# Fitting an antibody to a helical patch on ATP phosphoribosyltransferase

An aspartate juts from one helix of ATP phosphoribosyltransferase from Serpula lacrymans var. lacrymans, placing a negative charge beside a tyrosine and several aliphatic side chains. This patch, spanning two helices and nearby loops, was the site addressed by an antibody Fv.

Target sequence: MAEDNCSLASDPESRFKLIFLTPKSSTQDILQYLLKKFPRELGSISPQKHSAFITSGMDQYTPGPEANPTIGAPGVEERVDENKVEMVVNGGVEVLRRAVNELKLVHPYEEVGYEVYRLECTS

Starting Fv: VH: QVQLQESGPGLVKPSETLSLTCTVSGGSISNEDWSWVRQPPGKGLEWIGYIKFSGKVYYNPSLKSRLTISVDMSKSQFSLTLSSATAADTAVYYCARNMGLKYPGSLEYWGQGTLVTVSS VL: DIVMTQSPLSLPVTPGEPASISCRSSQSLQNDDDLLFLAWYLQKPGQSPQLLIYLNELNHSGVPDRFSGSGSGTDFTLKISRVEAEDVGVYYCMQTLQYPPTFGQGTRLEIK

This is the structural model for those sequences.
């Protein structure tokens, strides 16, 4: 009958990996905010809850000519120490859209570096 | 862990410039926003202004004409000057670090505060 | 400037009992994205202020769950479910929606 496996992106059982960059000092504040707003949908991997994977790294970029960069100046290459945060999003694409909107709302940068990957069902 | 320490003269004569420095240790001064708040003895808190790590500064309009806030990255310090001091400027002055969220108003770490008295 | 009004100004409490502090703003602290721009601070005797609650309802790191913030629009409440001796001090609300940020006049919590 209904399979627990793969589903369309609009399916409320669809799962995603949300990956975003943030200043190190903002990491825990952003995580606390997102997990409070989405206590069941973000970071939950049965049997664990509120899981995120955090990697320290360096973001290299050049702000565009019309940007209002938080760090550096338009047109100048910058290298900034940041964290990359990875979280599972449960509850389908509508939850994902809401979570990305909340991330952008509280993230200190005007342009938030993030990626989203749809997770395949394997069971 | 970030620590903040205010320093400067405790006594300032009327009409002279009040100058304070906040020294940041146990963390970077880069990539953060920094605020000044004051508290007259026995009274409540008044926000003075803050400087974003971009260098942009925001001042309380009531003080703006007399204020300067700046950062010295090489010394891990940020500073406050308030010209033309009056007795109304007598207060405990606190420096603070803003939270790392887009919204600048919440002050998560505070210095111990330093009393500045404006008196002849 | 947005005026912040706290009540009561003095709050004597028996240890172990709940406490509730009210804060009212002269205009809504909700932005177009339904965020509530209110923070709560505690200033213990002889100390600098410490952040308790930000965005009305989120506890800052290390703040016990017995502290909670609630409210909307112009009316906000800080609740302490069970007051402890270490909770003595002056509580301030602060709006962060509009420059300049402004504080309430403070509520002194005392153990009777």

Every structure and binding outcome here was predicted, with no affinity measurement behind it. Antibody residues are marked HC (heavy chain) or LC (light chain), and unmarked residues belong to the target. Numbering runs sequentially along each chain, without an antibody numbering scheme. Each step mutated the working design, the best found up to that point, and was compared with it.

## 1. HC G100I

In CDR-H3, HC G100 used its backbone to hydrogen-bond with S26 and D29. Mutating it to isoleucine made predicted affinity fall, and the starting Fv remained the working design.

The variant had no reliable pose. Isoleucine branches right beside the backbone, and that shape may have been hard to fit so close to the helix.

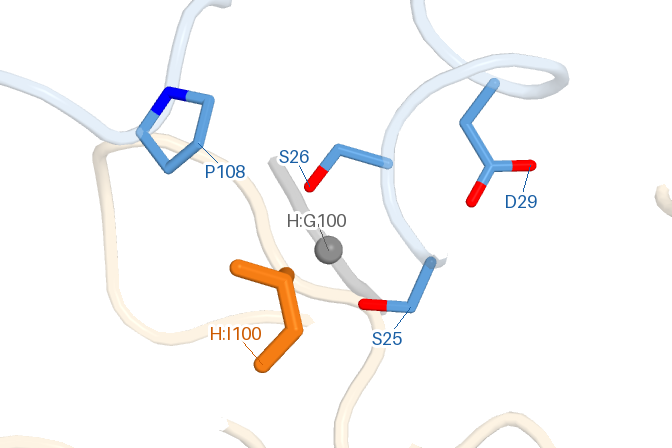
HC G100I near S25, S26, D29 and P108, with the old side chain in gray, the new one in orange and target residues in blue. Only one of the repeated predictions is pictured each time, with dashes for its possible hydrogen bonds; the discussion ignores those that don't recur across predictions.

## 2. HC Y103A/LC D33G

HC Y103 in CDR-H3 and LC D33 in CDR-L1 both lay against L105. With both cut back, predicted affinity fell, and the pair was dropped.

The complex could not be modelled confidently. Stripping two side chains from around one leucine plausibly left it poorly covered, though neither mutation was tested alone.

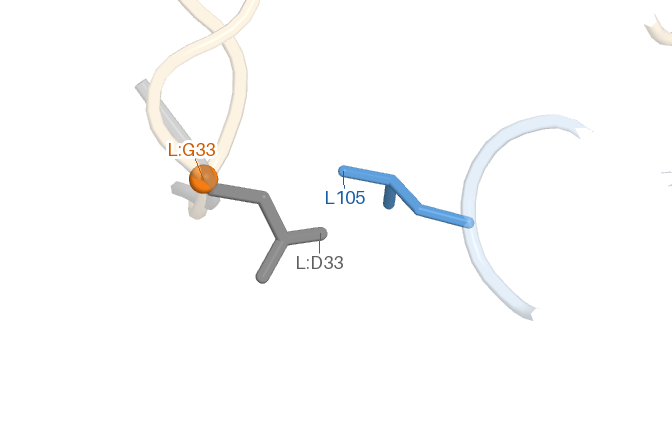
LC D33G beside L105, with the variant overlaid on the earlier pose.

## 3. HC F53Q/LC L58G

HC F53 in CDR-H2 rested on T70, while LC L58 in CDR-L2 packed against Y33 and K36. The double mutation lowered predicted affinity and was not kept.

No dependable pose emerged. Glycine offers nothing to replace leucine's packing on the helix, which may explain the decline, but the glutamine could also have contributed.

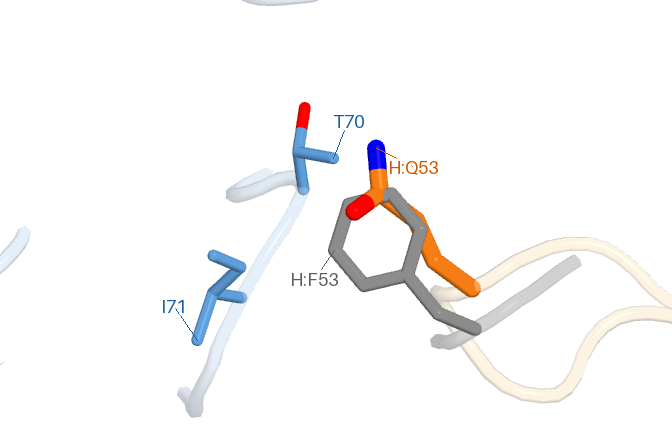
HC F53Q near T70 and I71, with the variant superimposed on the earlier pose.

## 4. HC F53R

This step replaced only the phenylalanine resting on T70, using a long, positively charged arginine. Predicted affinity rose, and the variant became the working design.

The arginine merely brushed P23 and P108, but HC N31 gained a hydrogen bond to Y109. The benefit may therefore have been indirect, with the heavy-chain loops settling differently against the target.

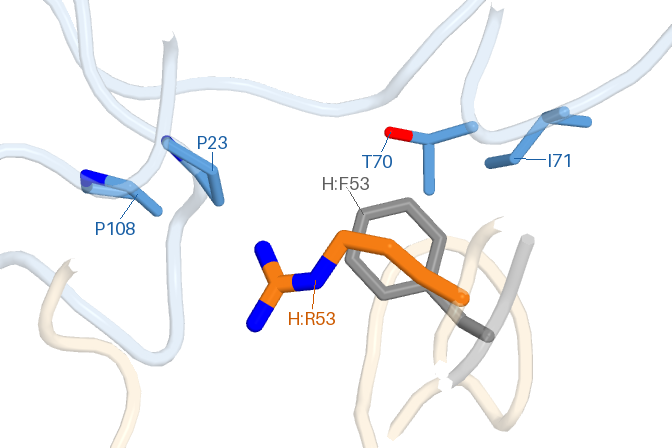
HC F53R with P23, T70, I71 and P108.

## 5. LC L55V/L58Q

Both of these CDR-L2 leucines packed on Y33, and LC L58 also reached K36. Shortening one and making the other polar sent predicted affinity down sharply, so the working design stood.

The variant's placement was uncertain. A tyrosine ring and the hydrocarbon stem of a lysine suit nonpolar partners, and the two mutations probably weakened that cover, in unknown shares.

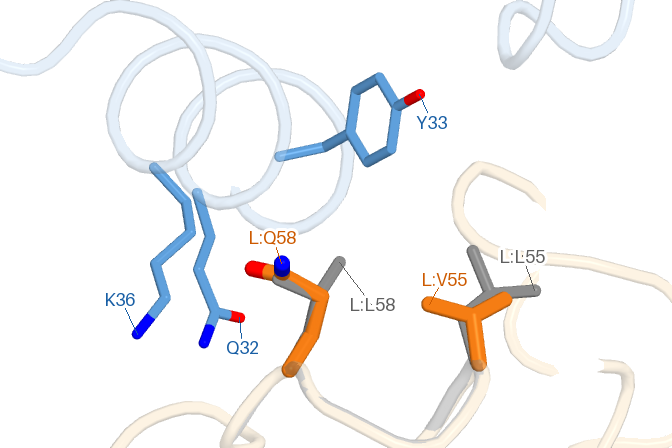
LC L55V/L58Q near Q32, Y33 and K36, with the variant laid over the earlier pose.

## 6. HC M99I

HC M99 in CDR-H3 lay against D29. Exchanging it for the shorter, stiffer isoleucine raised predicted affinity, and the mutation joined HC F53R in the working design.

Isoleucine only grazed D29, while the framework residue LC Y54 now packed on that aspartate and hydrogen-bonded to it. LC E57 gained contact with K36, although HC Y103 left L105 and LC L55 left Y33. The smaller residue may have let the tyrosine approach, giving the carboxylate a hydrogen-bond donor that methionine could not supply.

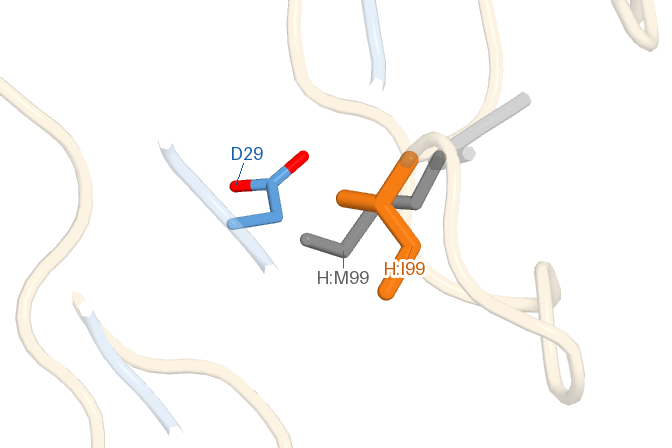
HC M99I beside D29.

## 7. HC K102I

HC K102 in CDR-H3 hydrogen-bonded to the backbone of K104, packed on L105, V106 and H107, and shared a backbone-to-backbone hydrogen bond with V106. Predicted affinity fell with isoleucine there, so lysine stayed.

Isoleucine kept the backbone bond and packed on V106, H107 and P108, but lost the links to K104 and L105. Lysine's reach and its amino group probably suited the exposed carbonyls at this helix end better than a short hydrocarbon did.

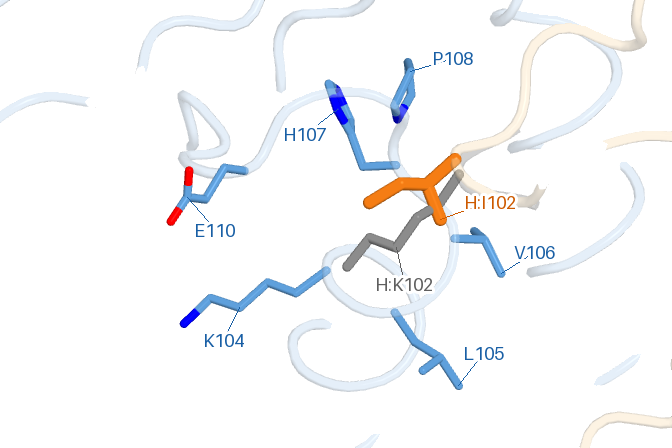
HC K102I with K104, L105, V106, H107 and P108.

## 8. LC E57D

LC E57 in CDR-L2 packed on K36, and aspartate offered the same charge on a shorter side chain. Predicted affinity held about level, and the working design kept glutamate.

Aspartate still touched K36, suggesting that either length could serve. Elsewhere, LC L58 gained contact with Q32, and HC G100 lost its hydrogen bond to D29.

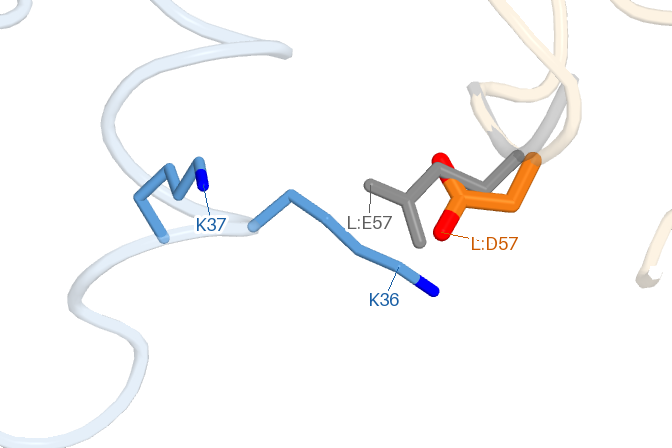
LC E57D near K36 and K37.

## 9. LC Q30L

LC Q30 in CDR-L1 had no consistent contact with the target. Mutation to leucine left predicted affinity essentially unchanged and was not carried forward.

Leucine found no partner either. Added hydrophobicity presumably had little to offer where there was nothing to bury it against.

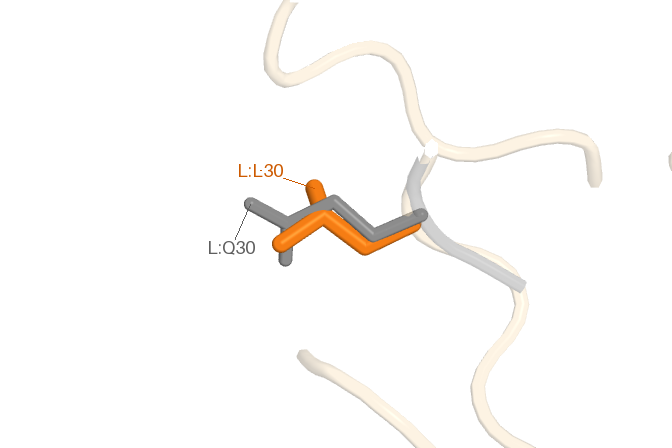
LC Q30L, with no target residue near enough to be drawn.

## 10. HC N31D/L101V

HC N31 in CDR-H1 packed on I71 and hydrogen-bonded to Y109, while HC L101 in CDR-H3 nestled against D29, I30 and V106. Together, the mutations caused a steep fall in predicted affinity and were discarded.

No trustworthy pose was obtained. Valine may have been too short to span the two helices, and aspartate removed a side-chain hydrogen-bond donor while adding charge. Either change could have mattered.

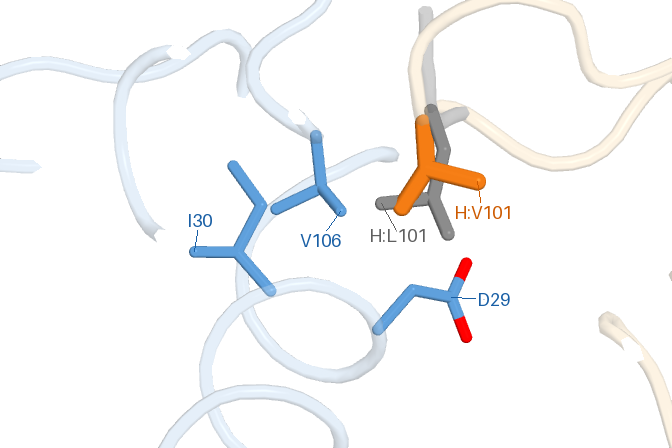
HC L101V with D29, I30 and V106.

## 11. HC R97L

At the base of CDR-H3, HC R97 made only glancing contact with S25. Leucine in its place lowered predicted affinity, and arginine was retained.

The leucine had no lasting target contact. LC Y54 stopped packing on D29 and shifted its hydrogen bond to that residue's backbone, while HC I99 packed on it more closely. These small shifts do not clearly explain the result. Arginine may have supported the loop or offset the neighboring negative charges of D29 and HC E108.

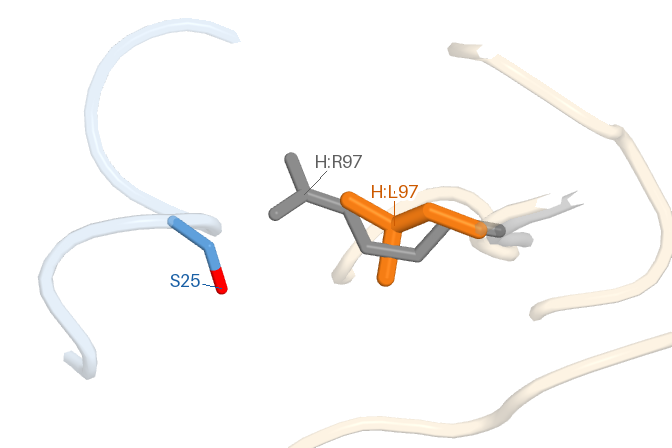
HC R97L near S25.

## 12. HC R97N/L101K

This step changed both the arginine grazing S25 and the leucine touching D29, I30 and V106. Predicted affinity fell a long way, leaving the working design as it was.

The variant could not be placed with confidence. Although lysine might seem a match for D29, it would also bring charge toward nonpolar I30 and V106. Losing the arginine had already proved costly, so the lysine cannot take all the blame.

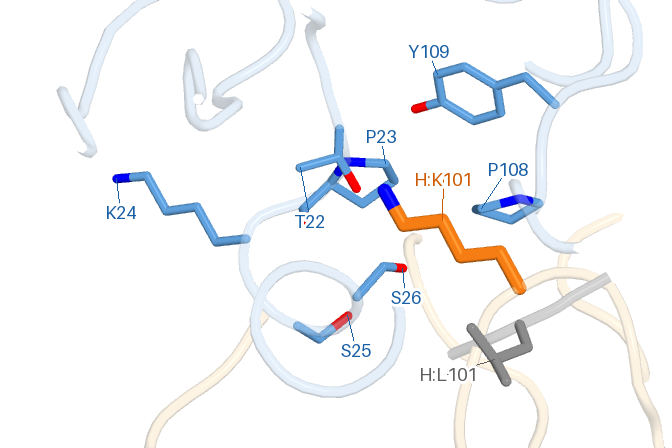
HC L101K near P23, S25, S26, P108 and Y109, with the variant overlaid on the earlier pose.

## 13. HC E32Q/L101Q

HC E32 in CDR-H1 hydrogen-bonded to S25, and HC L101 again supplied the contact with D29, I30 and V106. With glutamine at both positions, predicted affinity dropped heavily, and neither mutation was adopted.

Here too the pose was unresolved. A polar amide would be a poor partner for I30 and V106, and neutralizing the glutamate may have weakened its bond to the serine. The two effects could not be separated.

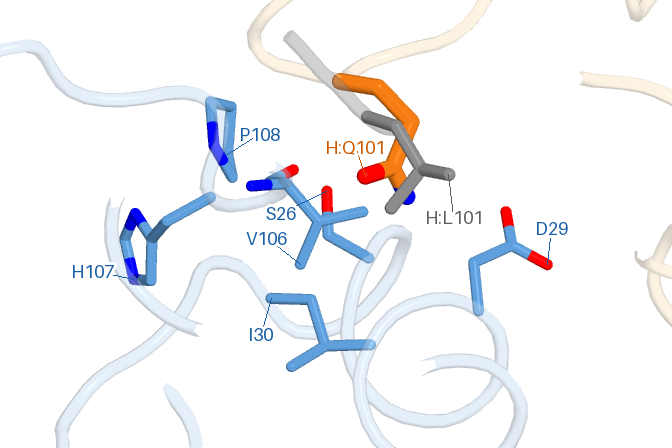
HC L101Q with S26, D29, I30 and V106.

## 14. LC L35F

LC L35 in CDR-L1 bridged Y33 and L105. Enlarging it to phenylalanine brought a fall in predicted affinity, so the leucine remained.

The ring kept both contacts and added V106. HC I99 packed on D29, while HC G100 lost its hydrogen bond there, but that bond had also vanished in step 8 without evident cost. Crowding is a possible cause, though the contacts do not establish it.

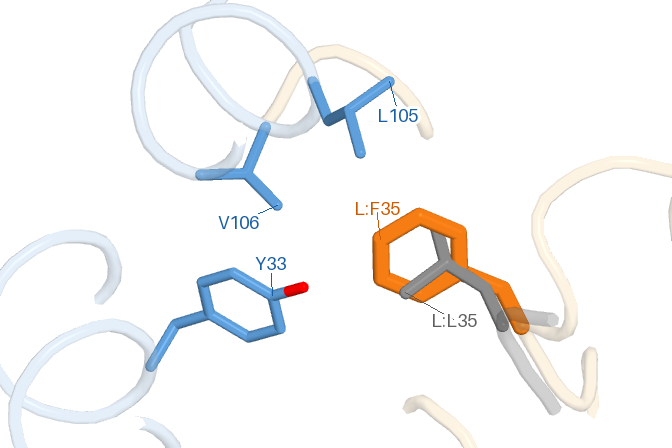
LC L35F with Y33, L105 and V106.

## 15. HC L101F

This time the leucine against D29, I30 and V106 was mutated alone, to an aromatic residue. Predicted affinity barely moved, and the working design kept leucine.

Phenylalanine held all three contacts. Nearby gains and losses included HC Y103 returning to L105 and HC K102 losing its packing on V106. Read alongside steps 10, 12 and 13, this suggested that the position suited a large nonpolar side chain, with some freedom of shape.

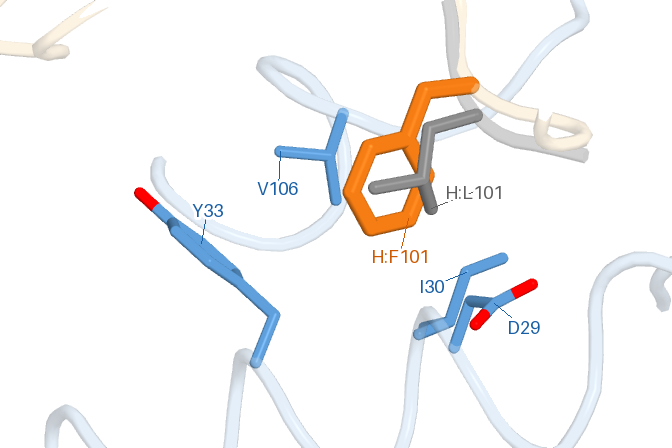
HC L101F with D29, I30, Y33 and V106.

## 16. HC G100L/LC L58V

HC G100 made backbone hydrogen bonds to S26 and D29, and LC L58 packed on Y33 and K36. When the first was enlarged and the second shortened, predicted affinity rose, making this the new working design.

HC L100 kept the bond to S26, gave up the one to D29, and packed on P23 and P108. LC V58 touched Q32 as well as Y33 and K36, and LC L55 regained Y33. The hydrogen bonds from HC N31 to Y109 and from HC K102 to K104 were lost, as was HC L101's contact with I30.

Leucine branches farther from the backbone than the isoleucine of step 1, which may have let it reach the prolines without distorting the loop. The surrounding design also differed, however, and neither mutation was tested separately.

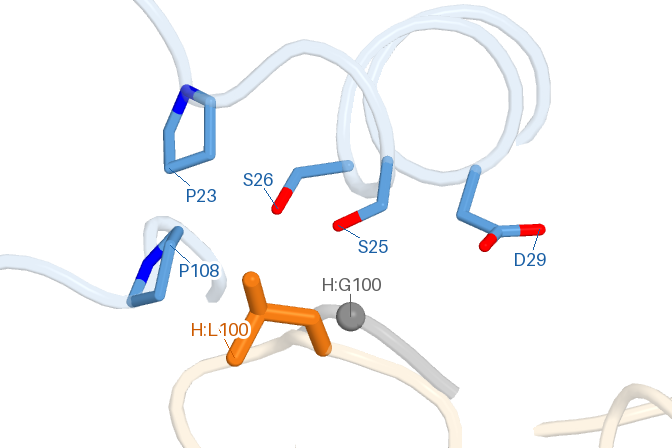
HC G100L with P23, S25, S26, D29 and P108.

## The resulting design

The best design overall carried HC F53R/M99I/G100L and LC L58V. Its predicted affinity was far above that of the starting Fv, and its interface was modelled with confidence.

Final Fv: VH: QVQLQESGPGLVKPSETLSLTCTVSGGSISNEDWSWVRQPPGKGLEWIGYIKRSGKVYYNPSLKSRLTISVDMSKSQFSLTLSSATAADTAVYYCARNILLKYPGSLEYWGQGTLVTVSS VL: DIVMTQSPLSLPVTPGEPASISCRSSQSLQNDDDLLFLAWYLQKPGQSPQLLIYLNEVNHSGVPDRFSGSGSGTDFTLKISRVEAEDVGVYYCMQTLQYPPTFGQGTRLEIK

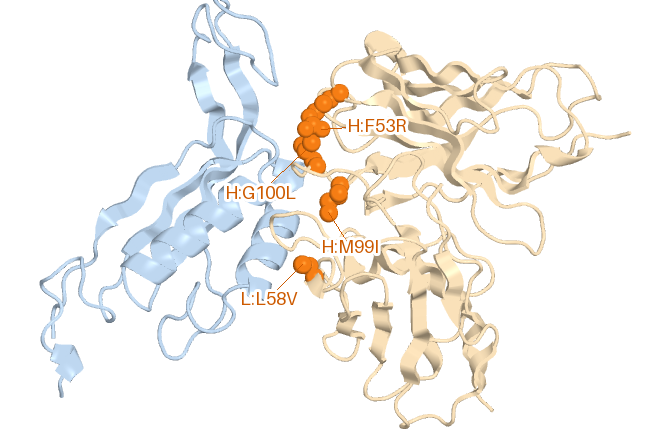
The whole final complex, with the target in pale blue, the binder in pale orange and side chains that differ from the start as orange spheres.

## What this target wants

The predictions favored a CDR-H3 with nonpolar side chains at its center: isoleucine at HC 99 beside D29, leucine at HC 100 against P23 and P108, and leucine or phenylalanine at HC 101. Lysine was preferred to isoleucine at HC 102, whose backbone paired with V106. Arginine was favored at HC 53 and HC 97 despite little direct contact.

On the light chain, aliphatic residues at LC 35, 55 and 58 covered Y33, with LC L35 and LC D33 also meeting L105. Polar contacts completed the modelled interface: HC E32 bonded to S25, LC Y54 and LC H60 to D29, and the LC N59 backbone to Q32, while LC E57 formed a salt bridge with K37.

The predictions argued against isoleucine at HC 100 and phenylalanine at LC 35. On the weaker evidence of paired mutations, they also disfavored short or polar residues at HC 101, glycine or glutamine at LC 58, and stripping the side chains around L105. Overall, they favored nonpolar side chains of the right shape over added bulk alone.